The binder covers a surface of a bacterial plasmid stabilization protein where two kinds of chemistry meet: a helix carrying polar and acidic side chains, and neighbouring strands lined with leucine, isoleucine and histidine. A helical stretch near the target's C-terminus borders the site. The binder is a nanobody of 123 residues.

Target sequence: MVQIKWLKSAKNDLKEIYDFVSLDSKRYAKFQIEKIQNKTEILKTGNIVGKKVSELDDENIREIFEGNYRIIYRIVSPEEIHIILIHHGARNLHNRAK

Starting nanobody: QVQLQESGGGLVQAGDSLRLSCAASGRTIFEYTMGWFRQAPGKEREFVAASGLRTYYADSVKGRFTISRNNAKNTVYLQMNSLKPEDTAVYYCVAKRGSFILYPSRPERYDYWGQGTQVTVSS

In silico complex, binder last:
Amino acid sequence: MVQIKWLKSAKNDLKEIYDFVSLDSKRYAKFQIEKIQNKTEILKTGNIVGKKVSELDDENIREIFEGNYRIIYRIVSPEEIHIILIHHGARNLHNRAK
Amino acid sequence: QVQLQESGGGLVQAGDSLRLSCAASGRTIFEYTMGWFRQAPGKEREFVAASGLRTYYADSVKGRFTISRNNAKNTVYLQMNSLKPEDTAVYYCVAKRGSFILYPSRPERYDYWGQGTQVTVSS
Repeated sequence: MVQIKWLKSAKNDLKEIYDFVSLDSKRYAKFQIEKIQNKTEILKTGNIVGKKVSELDDENIREIFEGNYRIIYRIVSPEEIHIILIHHGARNLHNRAK
Repeated sequence: QVQLQESGGGLVQAGDSLRLSCAASGRTIFEYTMGWFRQAPGKEREFVAASGLRTYYADSVKGRFTISRNNAKNTVYLQMNSLKPEDTAVYYCVAKRGSFILYPSRPERYDYWGQGTQVTVSS
């Protein structure tokens, strides 16, 4: 079973996403954060399910999706994965918070 | 902890271009939202630009300034074109851990600050 470690960068991203979605609904914010966290459980199987991140040329940095959210992770070892970043693909997240 | 060092400031004339660089060390900038603030004498710090997986600009610099990054060199750039006397300020490189930032124009959102580099634009 692969261990998943959430880096501070990813924890910060979750908090920012929670705060942003909470502008409309705290209930939806909580639900969305739980969906993102639950999606990372697929990585515990040890199968390589994510694809390479287009911004990098690094085989060990991968992404999976929960809806429009990119969950970016690093394969550290056969037994350890780090969740590095959570990024929303829609441009309106930035404009809305502005 | 990431450490930030700005360079490329100086004295230029109105209409000139200048490129600022910010070398980061200690951590890869890929994990960070990187940005620029500026402060003129007697003024509050003003947001200029930020770059994570997305790019943000203050209205006062849109179309004239371009933020970019080179992850391999761990360096962030601010290309400043069509400089005006009101662009005169100390320019600070800033960083926040993560790729998403709510309220990017607020200086308190950024945890890491460089020492600053002076840009002076004469008329």

Every structure and binding outcome here is a computational prediction, not a measurement. Numbering runs sequentially along each chain, without an antibody scheme. Each variant is built from and compared with the reference, the best design up to that point.

## Variant 1: Tyr56Gly, Phe100Tyr, Tyr103Phe

These substitutions, one in CDR2 and two in CDR3, reduce predicted affinity, and the starting design remains the reference. There, Tyr56 rests against target His94, Tyr103 against target Ala97, and Phe100 among target Glu16, Ile17, Phe20 and Leu93. The variant cannot be placed reliably, so its contacts cannot identify which change is responsible.

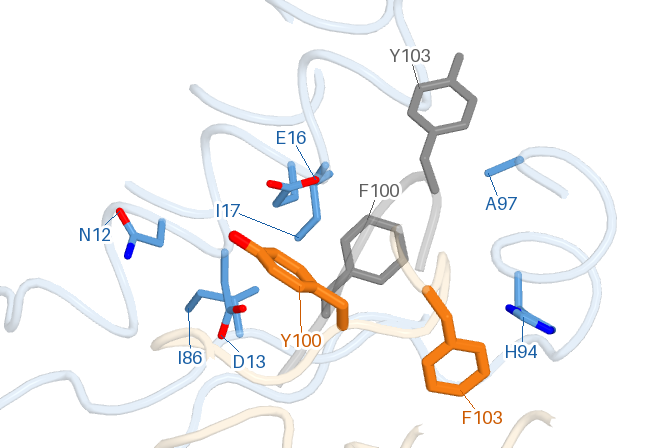
Phe100Tyr and Tyr103Phe laid onto the earlier design's pose near target Glu16, Ile17 and Ala97, with old side chains gray, new ones orange and target residues blue. Dashes in these pictures mark polar contacts in a single prediction; the description keeps to bonds found in a majority of the models.

## Variant 2: Arg54Glu, Arg97Trp, Ser105Gly

According to the structural model, these changes increase binding, and all three enter the reference. In CDR2, Arg54 hydrogen-bonds to the backbone of target Arg91, whereas Glu54 lies against target His87. Removing a positive charge beside an arginine may help. In CDR3, Trp97 covers target Lys8, Ser9 and Asn12, much as Arg97 does, and position 105 makes no lasting contact either way. The gain belongs to the set.

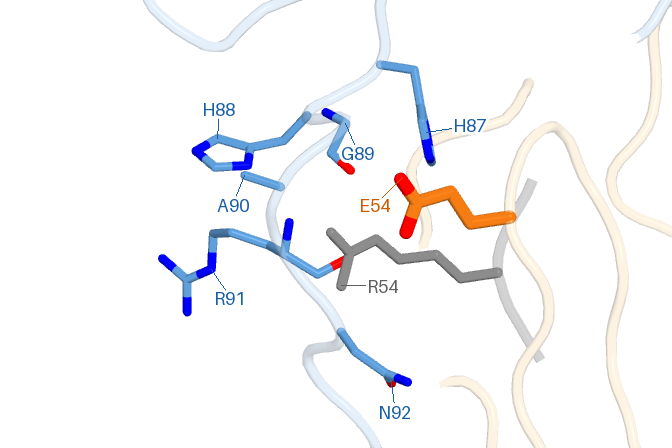
Arg54Glu with target His87 through Asn92.

## Variant 3: Trp97Asn

With the reference as the baseline, Trp97Asn raises predicted affinity and is carried forward. The indole only leans on target Lys8, Ser9 and Asn12. Asparagine hydrogen-bonds to the Ser9 backbone and to Asn12, and its own main chain also bonds to Asn12. A small amide plausibly suits this polar stretch of helix.

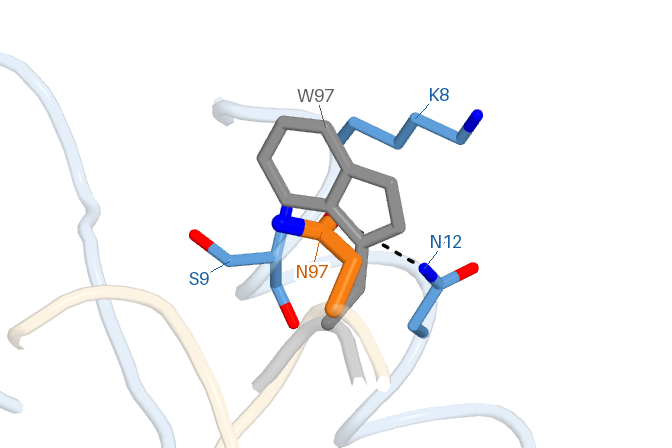
Trp97Asn with target Lys8, Ser9 and Asn12.

## Variant 4: Phe30Val

The bottom line on Phe30Val, in CDR1, is greatly improved predicted binding, and it joins the reference. Phenylalanine contacts target Leu56, Ile61, Ile84 and Leu85, while valine keeps only Leu56. Elsewhere, binder Glu31 gains a salt bridge to target Arg74, and binder Tyr56 a hydrogen bond to target His94. The smaller side chain may let the nanobody settle more favorably, even though it covers less hydrophobic surface.

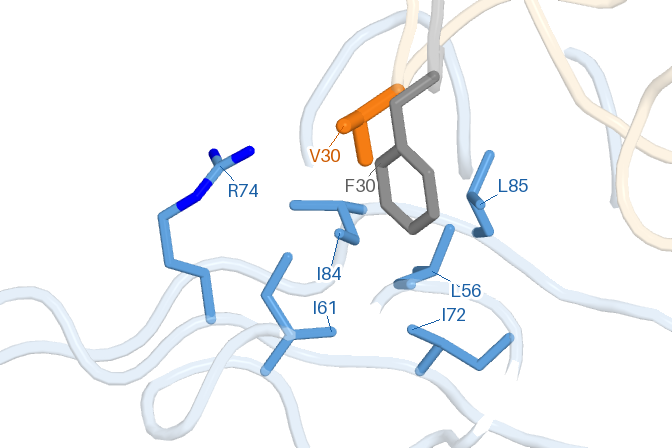
Phe30Val with target Leu56, Ile61, Arg74, Ile84 and Leu85.

## Variant 5: Asn97Trp, Phe100Gly

This pair of substitutions is roughly neutral for predicted affinity, so the reference stands. Trp97 gives up the hydrogen bonds to target Ser9 and Asn12, and Gly100 abandons the ring's contacts with target Ile17 and Leu93. Meanwhile, binder Ser99 gains hydrogen bonds to target His87 and the Ile86 backbone, and binder Ile101 reaches target His94. This rearrangement of CDR3 may offset the losses.

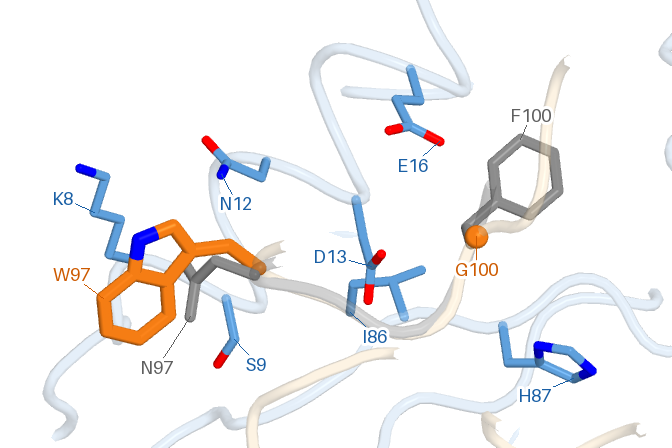
Phe100Gly and Asn97Trp with target Ser9, Asn12, Asp13 and Ile86.

## Variant 6: Tyr56Leu, Ser99Tyr

In the model, these changes sharply decrease binding, and neither is kept. In the reference, Tyr56 hydrogen-bonds to target His94, while Ser99 bonds to target Asp13 through both side chain and backbone and touches target Leu85. No dependable pose emerges for the variant. Tyrosine may be too large for the serine's place, but the loss at position 56 could also contribute.

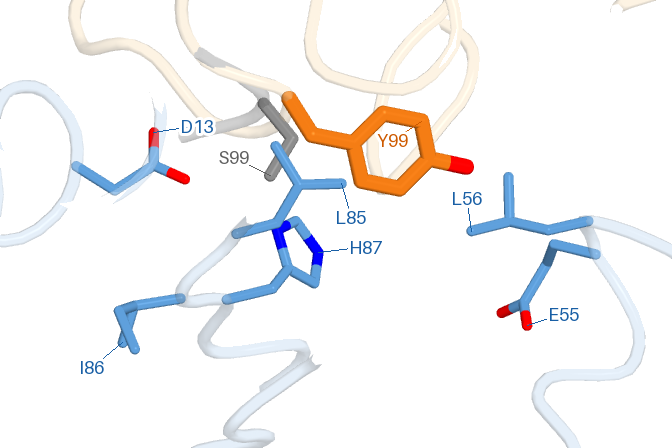
Ser99Tyr laid onto the earlier design's pose, with target Asp13, Leu85, Ile86 and His87.

## Variant 7: Val30Phe, Glu31Val

Relative to the reference, this CDR1 pair greatly lowers predicted affinity and is dropped. Phe30 spreads over target Glu55, Leu56, Ile72, Ile84 and Leu85, but Val31 cannot form the salt bridge to target Arg74. Binder Asn97 also loses hydrogen bonds to target Ser9 and Asn12. The result agrees with variant 4, although the effects of added bulk and lost charge cannot be separated here.

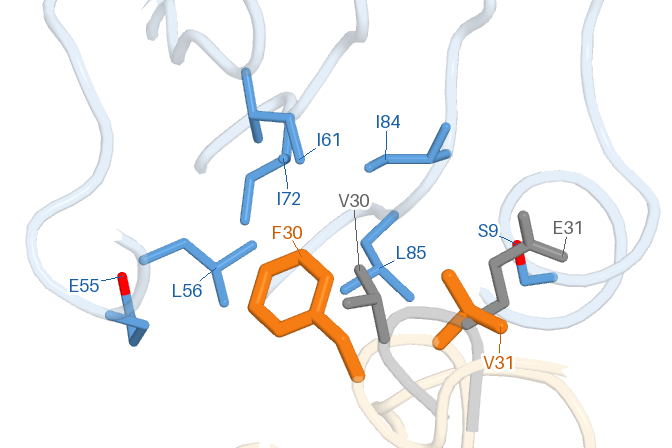
Val30Phe and Glu31Val with target Ser9, Leu56, Ile84 and Leu85.

## Variant 8: Tyr103Arg, Gly105Ser

The bottom line for this CDR3 pair is essentially unchanged predicted binding, and the reference stays. Tyr103 contacts target Ala97 and Lys98, while Arg103 keeps only Lys98. Position 105 stays clear of the target as either residue. This edge of the interface appears tolerant in the present loop arrangement.

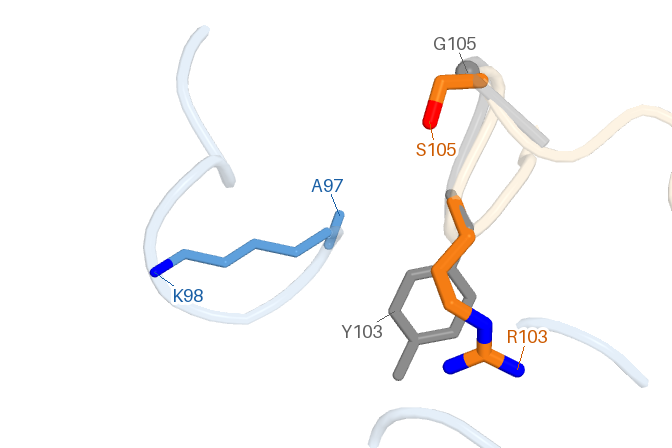
Tyr103Arg and Gly105Ser with target Ala97 and Lys98.

## Variant 9: Val30Ile, Leu53Gln, Phe100Asn

These substitutions reduce predicted affinity and are not retained. Ile30 loses target Leu56 and only grazes the nearby strands. Gln53 trades leucine's contacts with target Leu56, Ile72 and Leu85 for hydrogen bonds to the backbone of target His88 and Gly89. Asn100 adds bonds to target Asp13, Ile86 and His88 but leaves Ile17 and His94. The new polar contacts may not repay the lost hydrophobic packing, though no single change can be blamed.

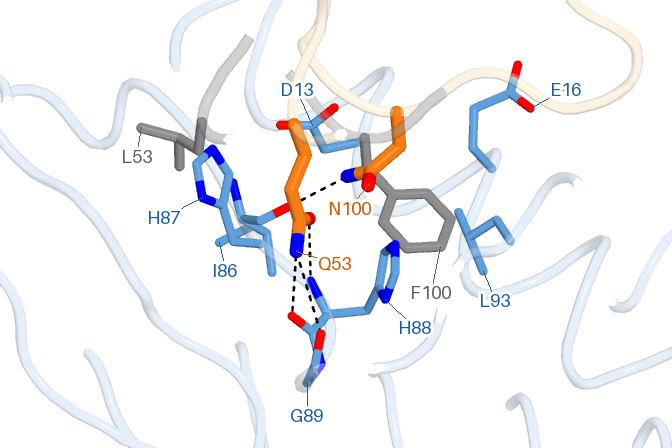
Phe100Asn and Leu53Gln with target Asp13, Ile86, His88 and Gly89.

## Variant 10: Leu53Ile

According to the model, Leu53Ile leaves binding about the same, and the reference keeps leucine. Both side chains sit against target Leu56, Ile72, Leu85 and His87, with isoleucine also reaching target Glu55. This patch seems to accept either branched aliphatic shape.

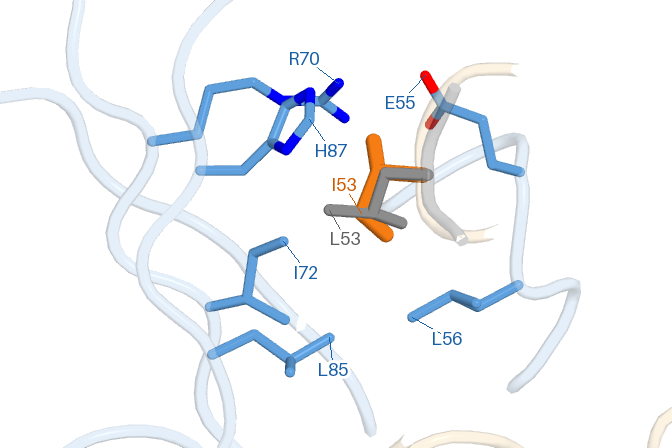
Leu53Ile with target Glu55, Leu56, Ile72, Leu85 and His87.

## Variant 11: Gly98Pro

Against the reference, Gly98Pro lowers predicted affinity severely and is discarded. Gly98 only brushes target Ser9, Asp13 and Leu85, yet the proline variant has no trustworthy pose. Proline adds bulk, restricts the backbone and removes an amide hydrogen, any of which could disturb CDR3 between the hydrogen-bonding Asn97 and Ser99.

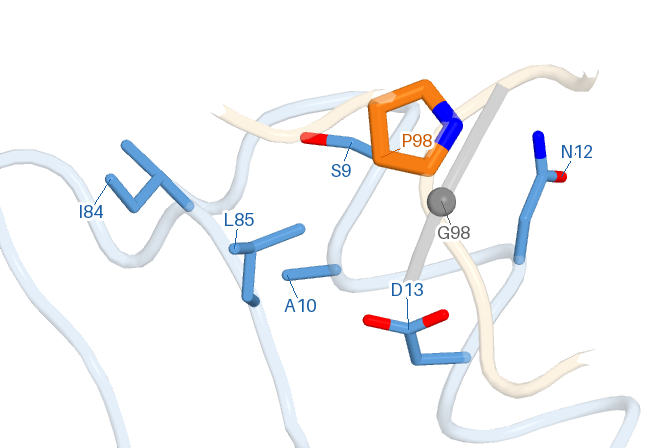
Gly98Pro laid onto the earlier design's pose, with target Ser9, Asp13 and Leu85.

## Variant 12: Arg109Asp

The verdict on Arg109Asp is poorer predicted binding, so arginine stays. This CDR3 residue forms a salt bridge with target Glu16, whereas aspartate makes no persistent contact. Binder Asn97 also loses its hold on target Ser9. The likely cost is replacing a complementary charge with a like one near the acidic helix.

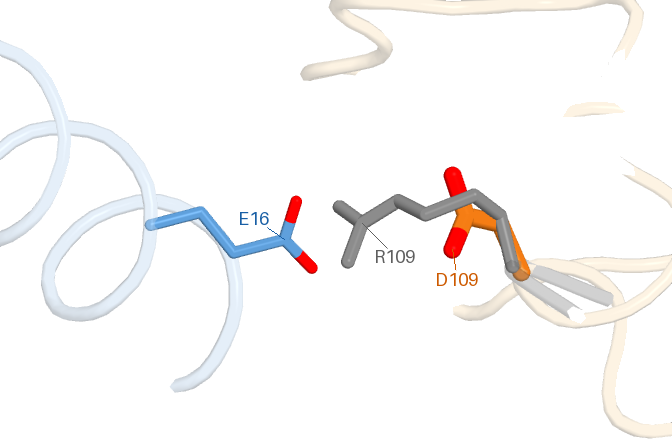
Arg109Asp with target Glu16.

## Variant 13: Phe100Gly, Ile101Phe

These substitutions enhance predicted affinity, and both enter the reference. In effect, the aromatic ring moves along CDR3 by one residue. Gly100 just skims target Asp13, while position 101 goes from a faint contact with target His94 to nestling among target Ile17, His87, His88 and Leu93. Binder Glu54 gains a hydrogen bond to target His87, and binder Ser99 gains one to the target's Ile86 backbone. Glycine probably makes room for the relocated ring.

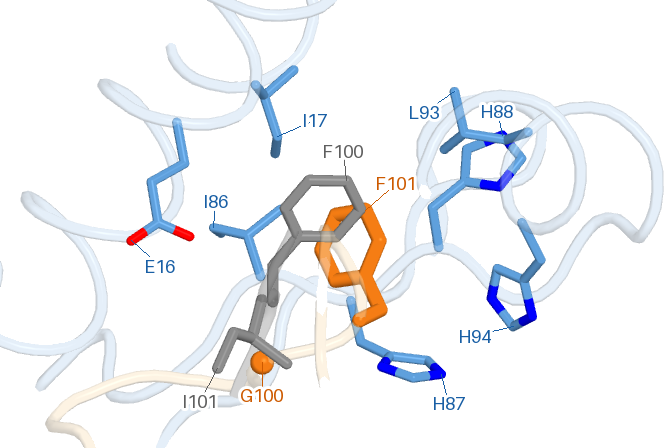
Phe100Gly and Ile101Phe with target Ile17, His87, His88 and Leu93.

## Variant 14: Phe101Ile

The structural model shows Phe101Ile greatly decreasing binding, so phenylalanine remains. Isoleucine loses target Ile17, His87, His88 and Leu93, retaining only a glancing contact with target Glu16. This single change isolates the value of Phe101: with glycine at 100, the pocket apparently depends on this ring to fill it.

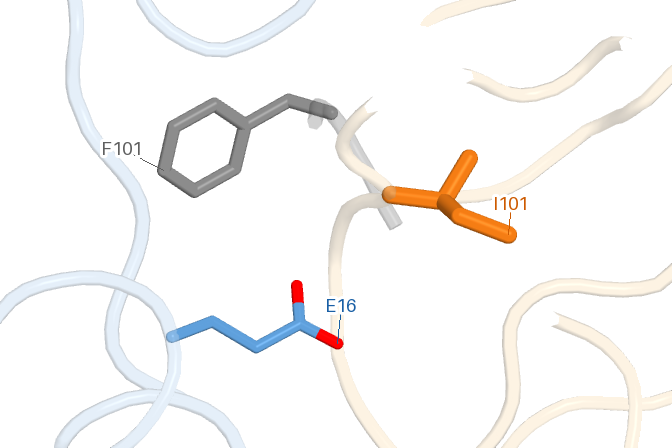
Phe101Ile with target Glu16, the old binder laid onto the new pose.

## Variant 15: Leu53Arg, Tyr103Met

Compared with the reference, this pair lowers predicted affinity substantially and is set aside. Arg53 leaves target Leu56, Ile72 and Leu85 and brings a positive charge close to target Arg70, while neighbouring Glu54 loses target His87. Met103 gives up tyrosine's contact with target Phe20 and its main-chain hydrogen bond to target Ala97. Charge repulsion is a plausible cause, but both sites lose contacts.

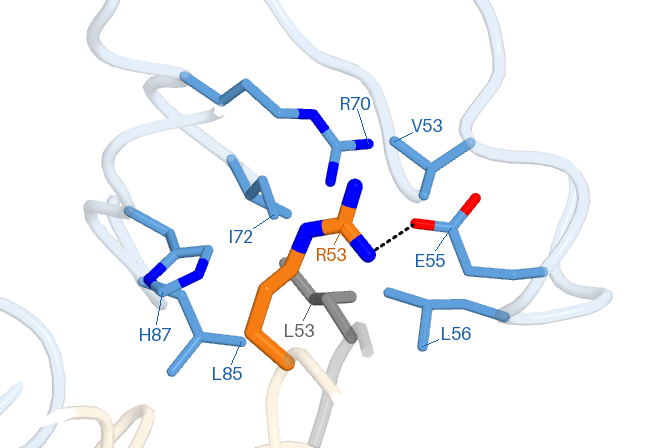
Leu53Arg with target Leu56, Arg70, Ile72, Leu85 and His87.

## Variant 16: Glu31Lys, Phe101Tyr, Tyr103Ala

The bottom line on these changes is much poorer predicted binding, and none is kept. Lys31 still touches target Leu7 but forfeits the salt bridge to target Arg74. Tyr101 keeps target His87, His88 and Leu93 but loses Ile17, perhaps because its hydroxyl shifts the ring. Ala103 loses target Phe20 and the backbone bond to target Ala97. Any of these could contribute.

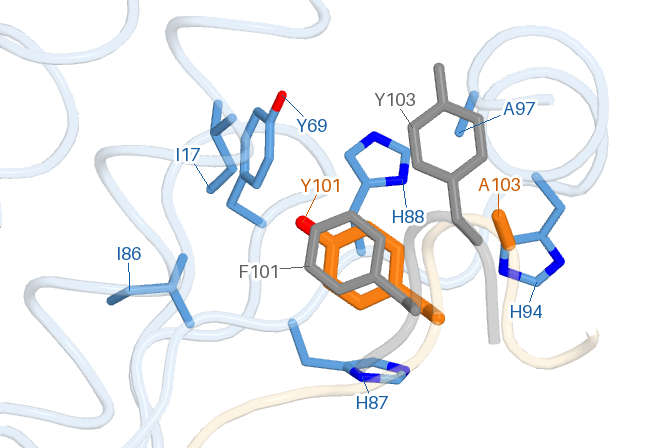
Phe101Tyr and Tyr103Ala with target Ile17, His87, His88 and Ala97.

## The resulting design

The best design is variant 13, which carries Phe30Val, Arg54Glu, Arg97Asn, Phe100Gly, Ile101Phe and Ser105Gly. It is predicted to bind far better than the starting nanobody, and its interface is modelled with confidence.

Final nanobody: QVQLQESGGGLVQAGDSLRLSCAASGRTIVEYTMGWFRQAPGKEREFVAASGLETYYADSVKGRFTISRNNAKNTVYLQMNSLKPEDTAVYYCVAKNGSGFLYPGRPERYDYWGQGTQVTVSS

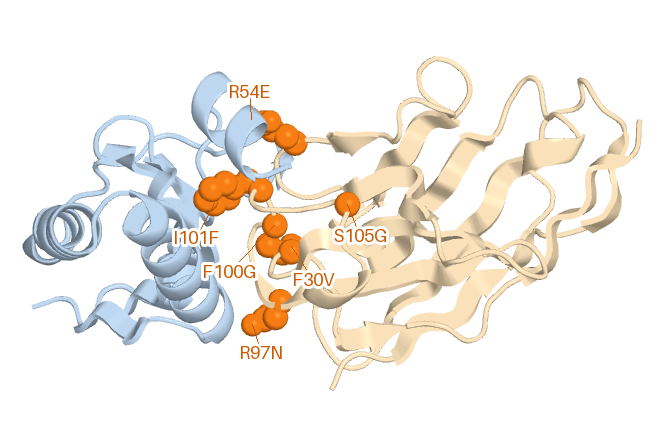
The final complex, with the target pale blue, the binder pale orange and side chains that differ from the start as orange spheres.

## What this target wants

The predictions favor an aromatic ring in the pocket formed by target Ile17, His87, His88 and Leu93, best supplied by binder Phe101 next to Gly100. Along the target's polar helix, they favor small residues: Asn97 bonding to target Ser9 and Asn12, glycine at 98, and Ser99 bonding to target Asp13. Binder Leu102 and Tyr103 cover target Phe20 and Ala97.

The favored charges are complementary, with binder Lys96 and Arg109 facing target Glu16, and binder Glu31 facing target Arg74. Only Arg109 is tested alone. Over the target's strands, the models prefer leucine or isoleucine at binder position 53, with Glu54 bonding to target His87. At position 30 they prefer valine to phenylalanine, despite the ring's broader contact.

The predictions argue most directly against phenylalanine at 30, proline at 98, isoleucine at 101 beside Gly100, and aspartate at 109. Combined changes also suggest avoiding bulk at 99, glutamine or arginine at 53, and loss of the acid at 31.